Fitting a Helical Minibinder to a Vibrio TetR Regulator

A binder at this site must cover hydrophobic side chains on several helices while accommodating the polar and charged groups among them. Burying a hydrocarbon surface is favorable, but burying a polar group without a partner carries a cost. The target is a TetR family transcriptional regulator from Vibrio, and the binder has 72 residues. All structures and outcomes described here are computed, not measured.

Target sequence: MTKQETALYKWLEQQNEKGVLKIEDIDTASIQLHSLIKGSCFWPQLMGMSDVMAEDAVMQLAESTADLFLARYLV

Starting binder: MSEKEKEILEAYEELSEDLEEVEEALEEASEILDSGEDSDDEEAKVIAALKAIRALIRGYQAETKFIRKLLQ

Backbone model:
């Protein structure tokens, strides 16, 4: 598990314990979030199909990803 | 040290710095949520989620850059 994945897992646990998020399976939620991001930037960039995203594209991806993730898990 | 080895070391140091920023951003996201009112501040929840996710995106871009350097 990468340092980034460990950090996110712990962060999700904290928000779940505080009642900010309602997550029944932290592993599943973590994988879902990483997968949304990896599919949009990591894999295309690794495969040479796209370039590093500019900041406005990063913000647009973050907004759409947050909308989807919070629709599932926000209390 | 060969030129290739220098490039890899520099890329690794850049990756390490970028990944530290992910952890810092998650701490900041937690602080935003902790300073919000008694858990019904939805704006704070959205702001915290955006901060966390933007940092993750940047972290993955840093990882891709490092891996591509290794594969050259």
């Amino acid at each position: 598990m990468t340092k980034q994945e460990t950090a996110l897992y712990k962060w999700l646990e904290q928000q779940n314990e505080k009642g900010v998020l309602k997550i029944e399976d932290i592993d599943t939620a973590s994988i879902q979030l990483h997968s949304l991001i990896k599919g949009s930037c990591f894999w295309p960039q690794l495969m040479g199909m796209s370039d590093v995203m500019a900041e406005d594209a990063v913000m647009q991806l973050a907004e759409s990803t947050a909308d989807l993730f919070l629709a599932r898990y926000l209390v | 040290m060969s030129e290739k080895e220098k490039e890899i070391l520099e890329a690794y140091e850049e990756l390490s710095e970028d990944l530290e920023e992910v952890e810092e951003a998650l701490e900041e996201a937690s602080e935003i949520l902790d300073s919000g009112e008694d858990s019904d501040d939805e704006e704070a929840k959205v702001i915290a989620a955006l901060k966390a996710i933007r940092a993750l995106i940047r972290g993955y871009q840093a990882e891709t850059k490092f891996i591509r350097k290794l594969l050259q």

Target residues are identified as such, and all others belong to the binder. Initially, helix 1 lies along target Gln4, Trp11 and Lys18, while helix 2 runs from target Leu70 past Ile37 to Leu46. Each mutant is made from, and compared with, the best design so far, called the incumbent.

1. Ile53Leu + Arg54Met + Ala55Trp is expected to reduce affinity. In helix 2, Leu53 keeps most of isoleucine's neighbors but loses target Ile37, suggesting that branching affects the fit. Met54 exchanges target Ala62 for Val58, and Trp55 finds no lasting partner. The starting design remains the incumbent.

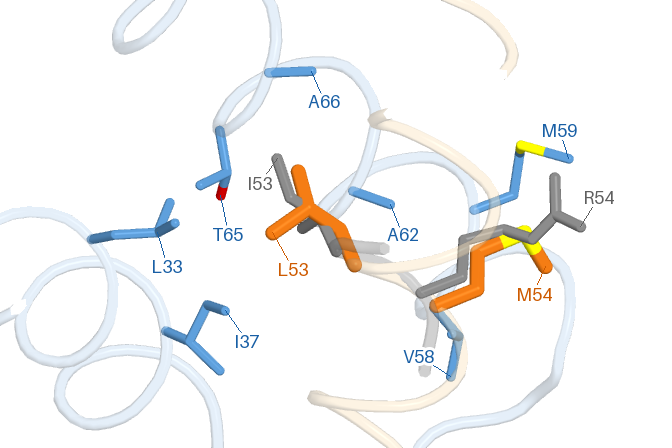
Ile53Leu and Arg54Met near target Ile37, Val58 and Ala62, with old side chains gray, new ones orange and target residues blue. Dashes in these pictures mark polar contacts in a single prediction; some don't hold up in repeat predictions, and the text doesn't count them.

2. Leu26Arg + Leu33Tyr + Arg58Tyr is expected to reduce affinity sharply. No reliable binding arrangement emerges, so the new contacts are unknown. Leu26 originally rests against target Ala7 and Trp11, a nonpolar patch that may suit arginine poorly. The mutant also alters Leu33, beside target Gln15 and Val20, and removes the charge that pairs Arg58 with target Glu55.

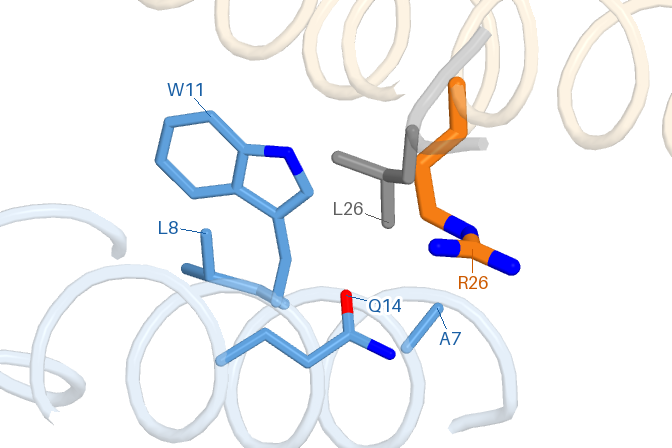
Leu26Arg beside target Ala7, Leu8 and Trp11.

3. With Leu19Phe + Leu33Tyr + Ala49Val, affinity is expected to fall. Phe19 reaches target Lys3 and Gln4, Tyr33 trades target Gln15 for Trp11, and Val49 also meets that tryptophan. Tyr60, however, loses target Gln4. The added bulk may disturb the seating of the helices.

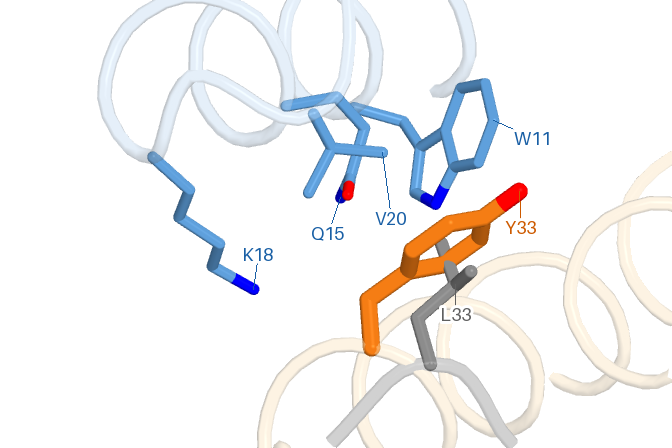
Leu33Tyr near target Trp11, Gln15 and Val20.

4. A large reduction in affinity is expected from Leu33Trp + Arg68Val. The complex cannot be modelled with confidence. Tryptophan may crowd leucine's place beside target Val20, while valine cannot reproduce the side-chain hydrogen bond from Arg68 to the backbone of target Leu46.

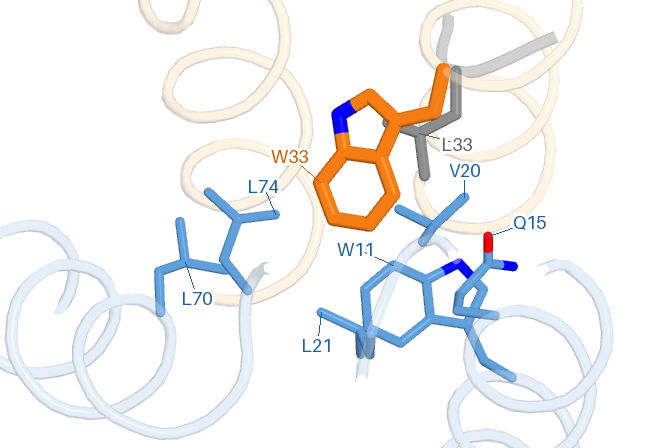
Leu33Trp among target Trp11, Gln15 and Val20.

5. Val22Tyr + Glu63Asp + Ile67Thr is expected to reduce affinity greatly. Tyr22 adds a hydrogen bond to the backbone of target Gln4, and Asp63 meets target Phe42. But the more polar Thr67 loses that ring, while Leu56 and Tyr60 leave target Leu8 and Gln4, respectively. The new bond may not repay the lost packing.

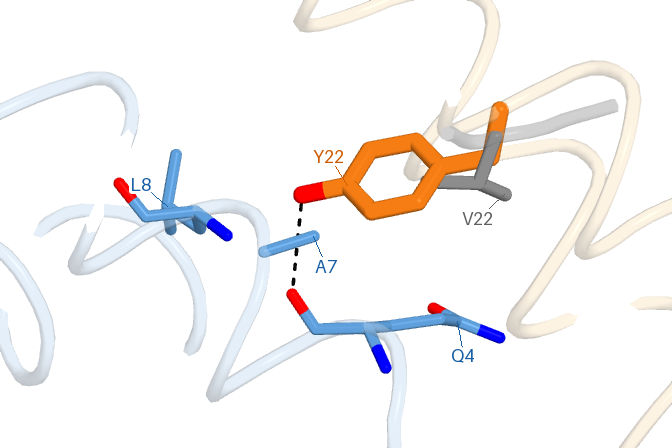
Val22Tyr beside target Gln4, Ala7 and Leu8.

6. Leu26Ala + Leu33Phe + Thr64Ile is expected to lower affinity substantially. Phe33 gains target Trp11 and Ile64 gains target Phe42, but Ala26 only grazes target Ala7 and Trp11, losing leucine's packing and the backbone hydrogen bond. Uncovering this patch is a plausible cause, though no mutation is tested alone.

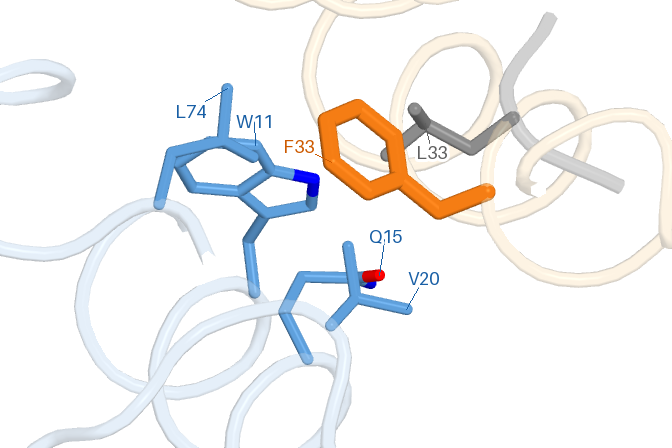
Leu33Phe near target Trp11, Gln15 and Val20.

7. Ser39Asp + Ala55Gly + Glu63Tyr is expected to enhance affinity, and this mutant becomes the incumbent. Neither Asp39, in the loop, nor Gly55 holds a steady target contact, and Tyr63, like glutamate, only brushes target Phe42. Elsewhere, Leu56 and Thr64 gain hydrogen bonds to target Gln4 and Gln45, respectively, while Arg68 releases target Leu46. The mutated residues' own contacts do not explain the gain.

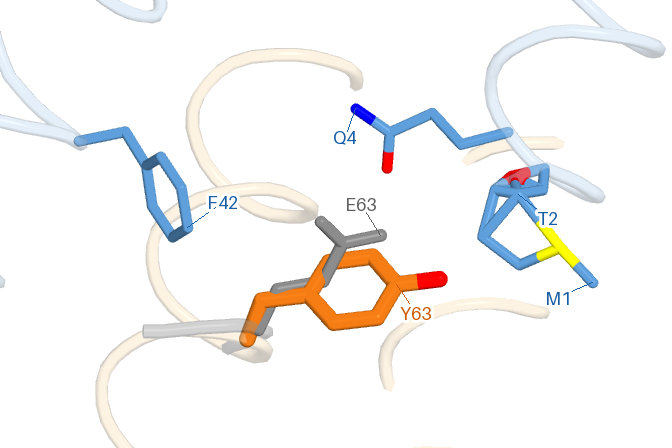
Glu63Tyr near target Thr2, Gln4 and Phe42.

8. For Glu42Val + Leu50Thr, affinity is expected to rise, and both mutations are carried forward. Val42, like glutamate, scarcely reaches target Leu74. Thr50 retains target Ala62 and Glu63 and adds Met59. Nearby, Val46 meets target Leu70 and Ile53 gains contact with target Ile37, so the smaller threonine may let helix 2 settle more closely.

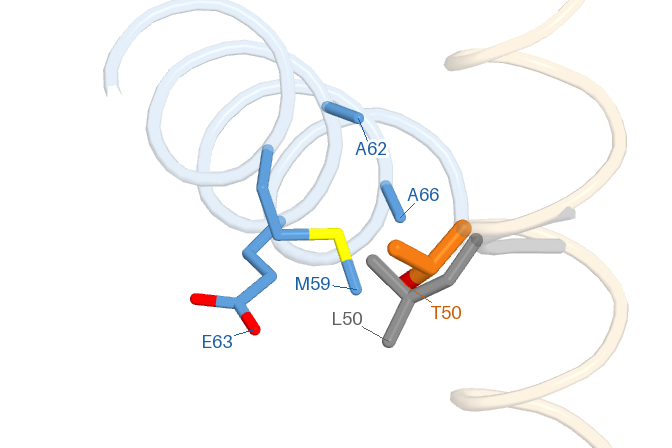
Leu50Thr beside target Met59, Ala62 and Glu63.

9. Ser35Asn + Tyr60Ser + Ile67Glu is expected to reduce affinity. Tyr60 fits among target Gln4, Ile37, Lys38 and Phe42 and hydrogen-bonds to target His34, whereas serine is too short to fill this space. Glu67 largely gives up isoleucine's contact with target Leu46, and position 35 stays off the interface. Lost hydrophobic burial is the likely cost.

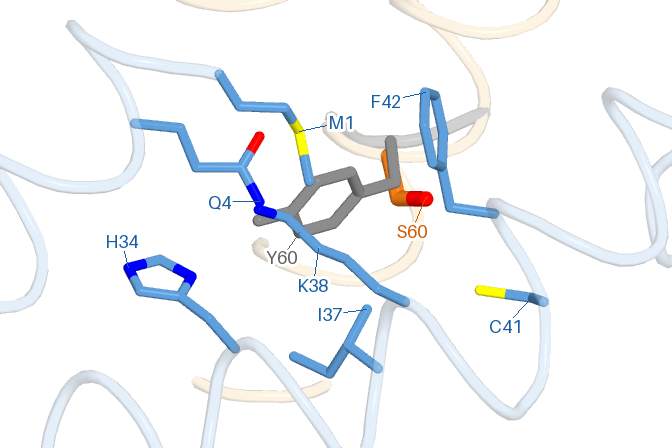
Tyr60Ser near target His34, Ile37, Lys38 and Phe42.

10. Affinity is expected to drop steeply with Leu33Ile + Leu56Tyr + Gln61His. Ile33 adds target Trp11. Tyr56 hydrogen-bonds to target His34, apparently displacing Tyr60 from that partner. His61 stays near target Val52 and Met53 but loses glutamine's hydrogen bonds to target Gln45 and the Met53 backbone. Either polar disruption could contribute.

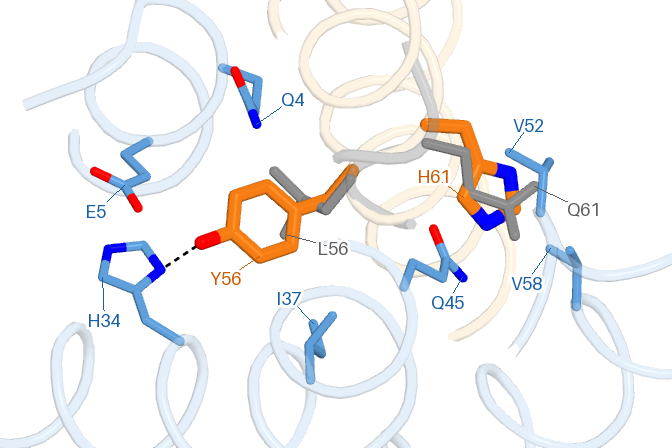
Leu56Tyr and Gln61His with target His34, Ile37, Gln45 and Val52.

11. Leu15Tyr + Arg58Lys + Thr64Ala is expected to leave affinity about the same, so the incumbent stands. Position 15 remains away from the target, and Lys58 preserves the salt bridge to target Glu55. Ala64 loses threonine's hydrogen bond but nestles against target Phe42, Gln45 and Leu46, perhaps in compensation.

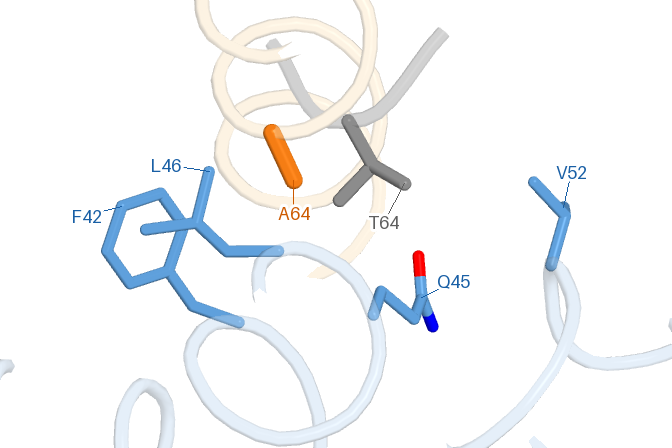
Thr64Ala among target Phe42, Gln45, Leu46 and Val52.

12. Val22Ile + Ile53Leu + Gln61Glu is expected to reduce affinity markedly. Ile22 loosens contact with target Gln4, and Leu53 again misses target Ile37. Glu61 retains hydrogen bonds to target Gln45 and the Met53 backbone, but may pay a penalty for bringing charge into the interface.

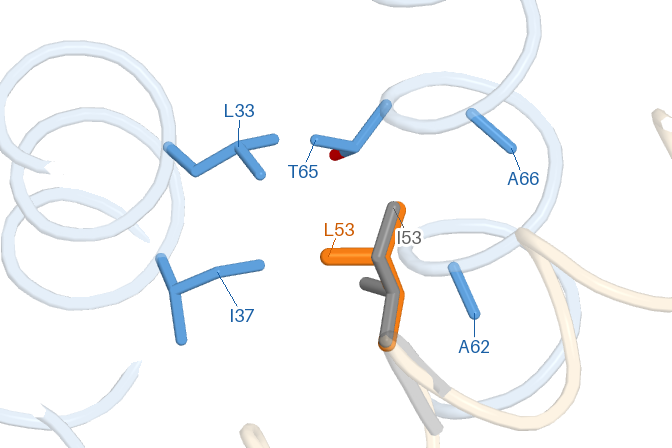
Ile53Leu among target Leu33, Ile37, Ala62 and Ala66.

13. A reduction in affinity is expected for Glu23Asp + Asp34Glu + Gln61Leu. Asp23 remains peripheral, and Glu34 keeps the salt bridge to target Lys18. Leu61 contacts target Cys41 and Met53 but cannot replace glutamine's hydrogen bonds, and Thr64 also loses its bond to target Gln45. Position 61 is thus the likeliest cause.

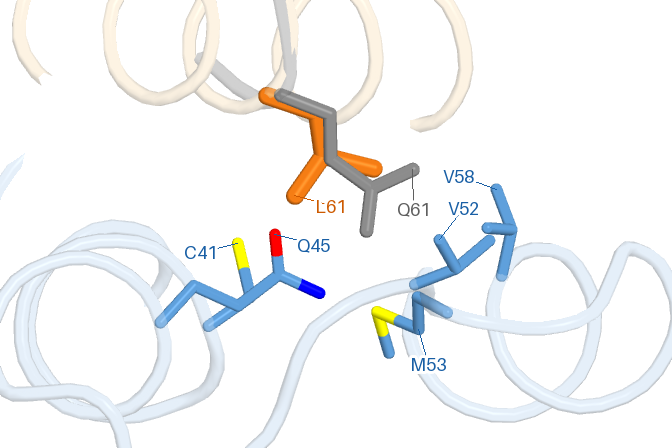
Gln61Leu near target Cys41, Gln45 and Met53.

14. Ile53Tyr + Arg58Tyr + Thr64Gln is expected to reduce affinity severely. Tyr53 reaches target Phe69 but, like leucine, misses target Ile37. Tyr58 replaces the salt bridge to target Glu55 with a hydrogen bond, while Gln64 still bonds to target Gln45. Poorer core fit and lost charge pairing may both matter.

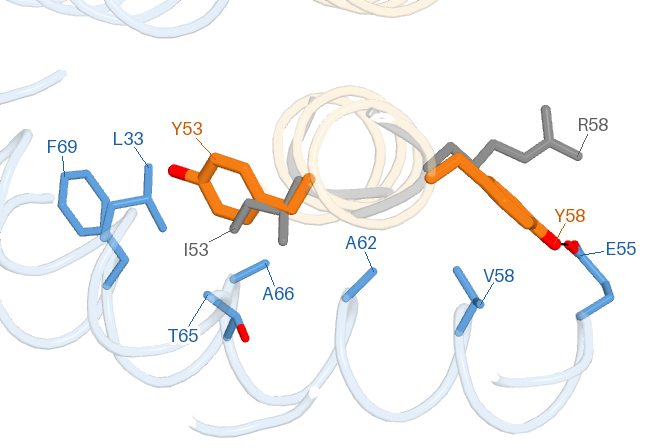
Ile53Tyr and Arg58Tyr with target Ile37, Glu55 and Phe69.

15. Arg58Lys + Thr64Ala is expected to have little effect on affinity, and the incumbent is retained. The salt bridge to target Glu55 survives, and Ala64 again meets target Phe42 and Leu46, although Arg68 loses target Ser50 and Asp51. Comparison with mutant 11 suggests that Leu15Tyr contributes little.

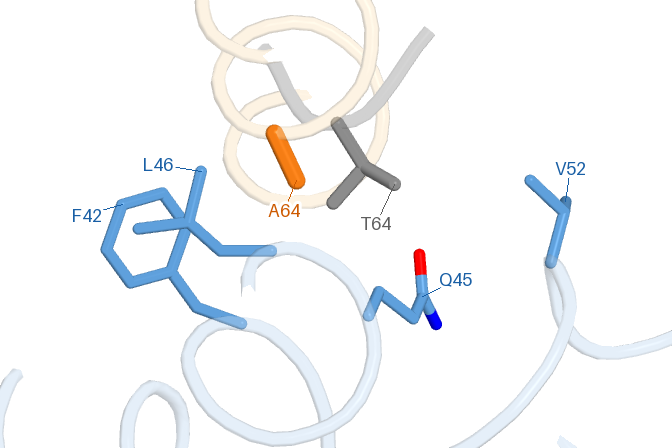
Thr64Ala beside target Phe42, Gln45 and Leu46.

16. With Thr50Lys + Arg54His + Leu56Val, affinity is expected to stay roughly level. Lys50 keeps only target Glu63. His54 exchanges a salt bridge to target Glu55 for a hydrogen bond and adds target Val58 and Met59. Val56 loses target Leu33 but retains Leu8 and Ile37. Gains and losses may cancel, and the incumbent stays.

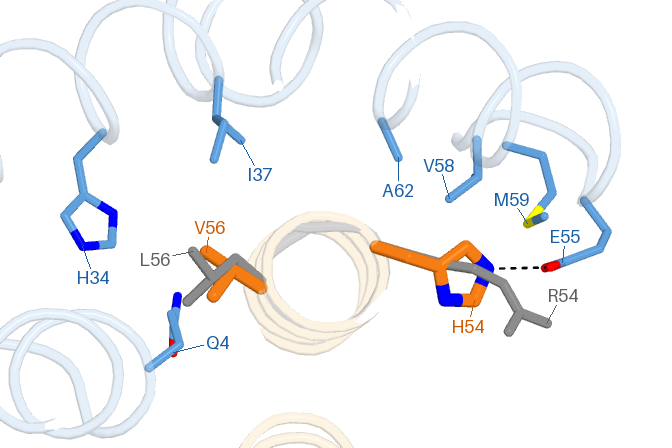
Leu56Val and Arg54His with target Ile37, Glu55, Val58 and Met59.

The best design is mutant 8, which carries Ser39Asp + Glu42Val + Leu50Thr + Ala55Gly + Glu63Tyr. It has a confidently modelled interface and is expected to enhance affinity over the starting design.

Final binder: MSEKEKEILEAYEELSEDLEEVEEALEEASEILDSGEDDDDVEAKVIAATKAIRGLIRGYQAYTKFIRKLLQ

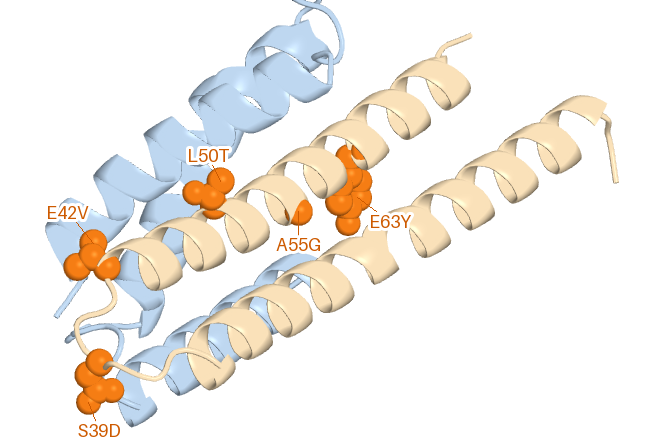
The final complex, with the target pale blue, the binder pale orange and side chains that differ from the start shown as orange spheres.

Because the mutations come in groups, preferences at single positions are inferences. The predictions favor a hydrophobic core on helix 2, with Ile53, Ile57 and leucine or valine at 56 around target Ile37, and Tyr60 spanning target His34 to Phe42. Ile67 covers target Leu46. On helix 1, they favor Val22 beside target Gln4, Leu26 against target Trp11 and Leu33 against target Val20.

Around this core, the predictions favor neutral, hydrogen-bonding Gln61 for target Gln45 and the Met53 backbone, and arginine or lysine at 58 for target Glu55. An acidic residue at 34 pairs with target Lys18, while positions 50, 54 and 64 appear more tolerant. Changes to avoid include aromatic residues at 33, leucine or tyrosine at 53, tyrosine at 56 or 58, small residues at 26 or 60, and polar residues at 67.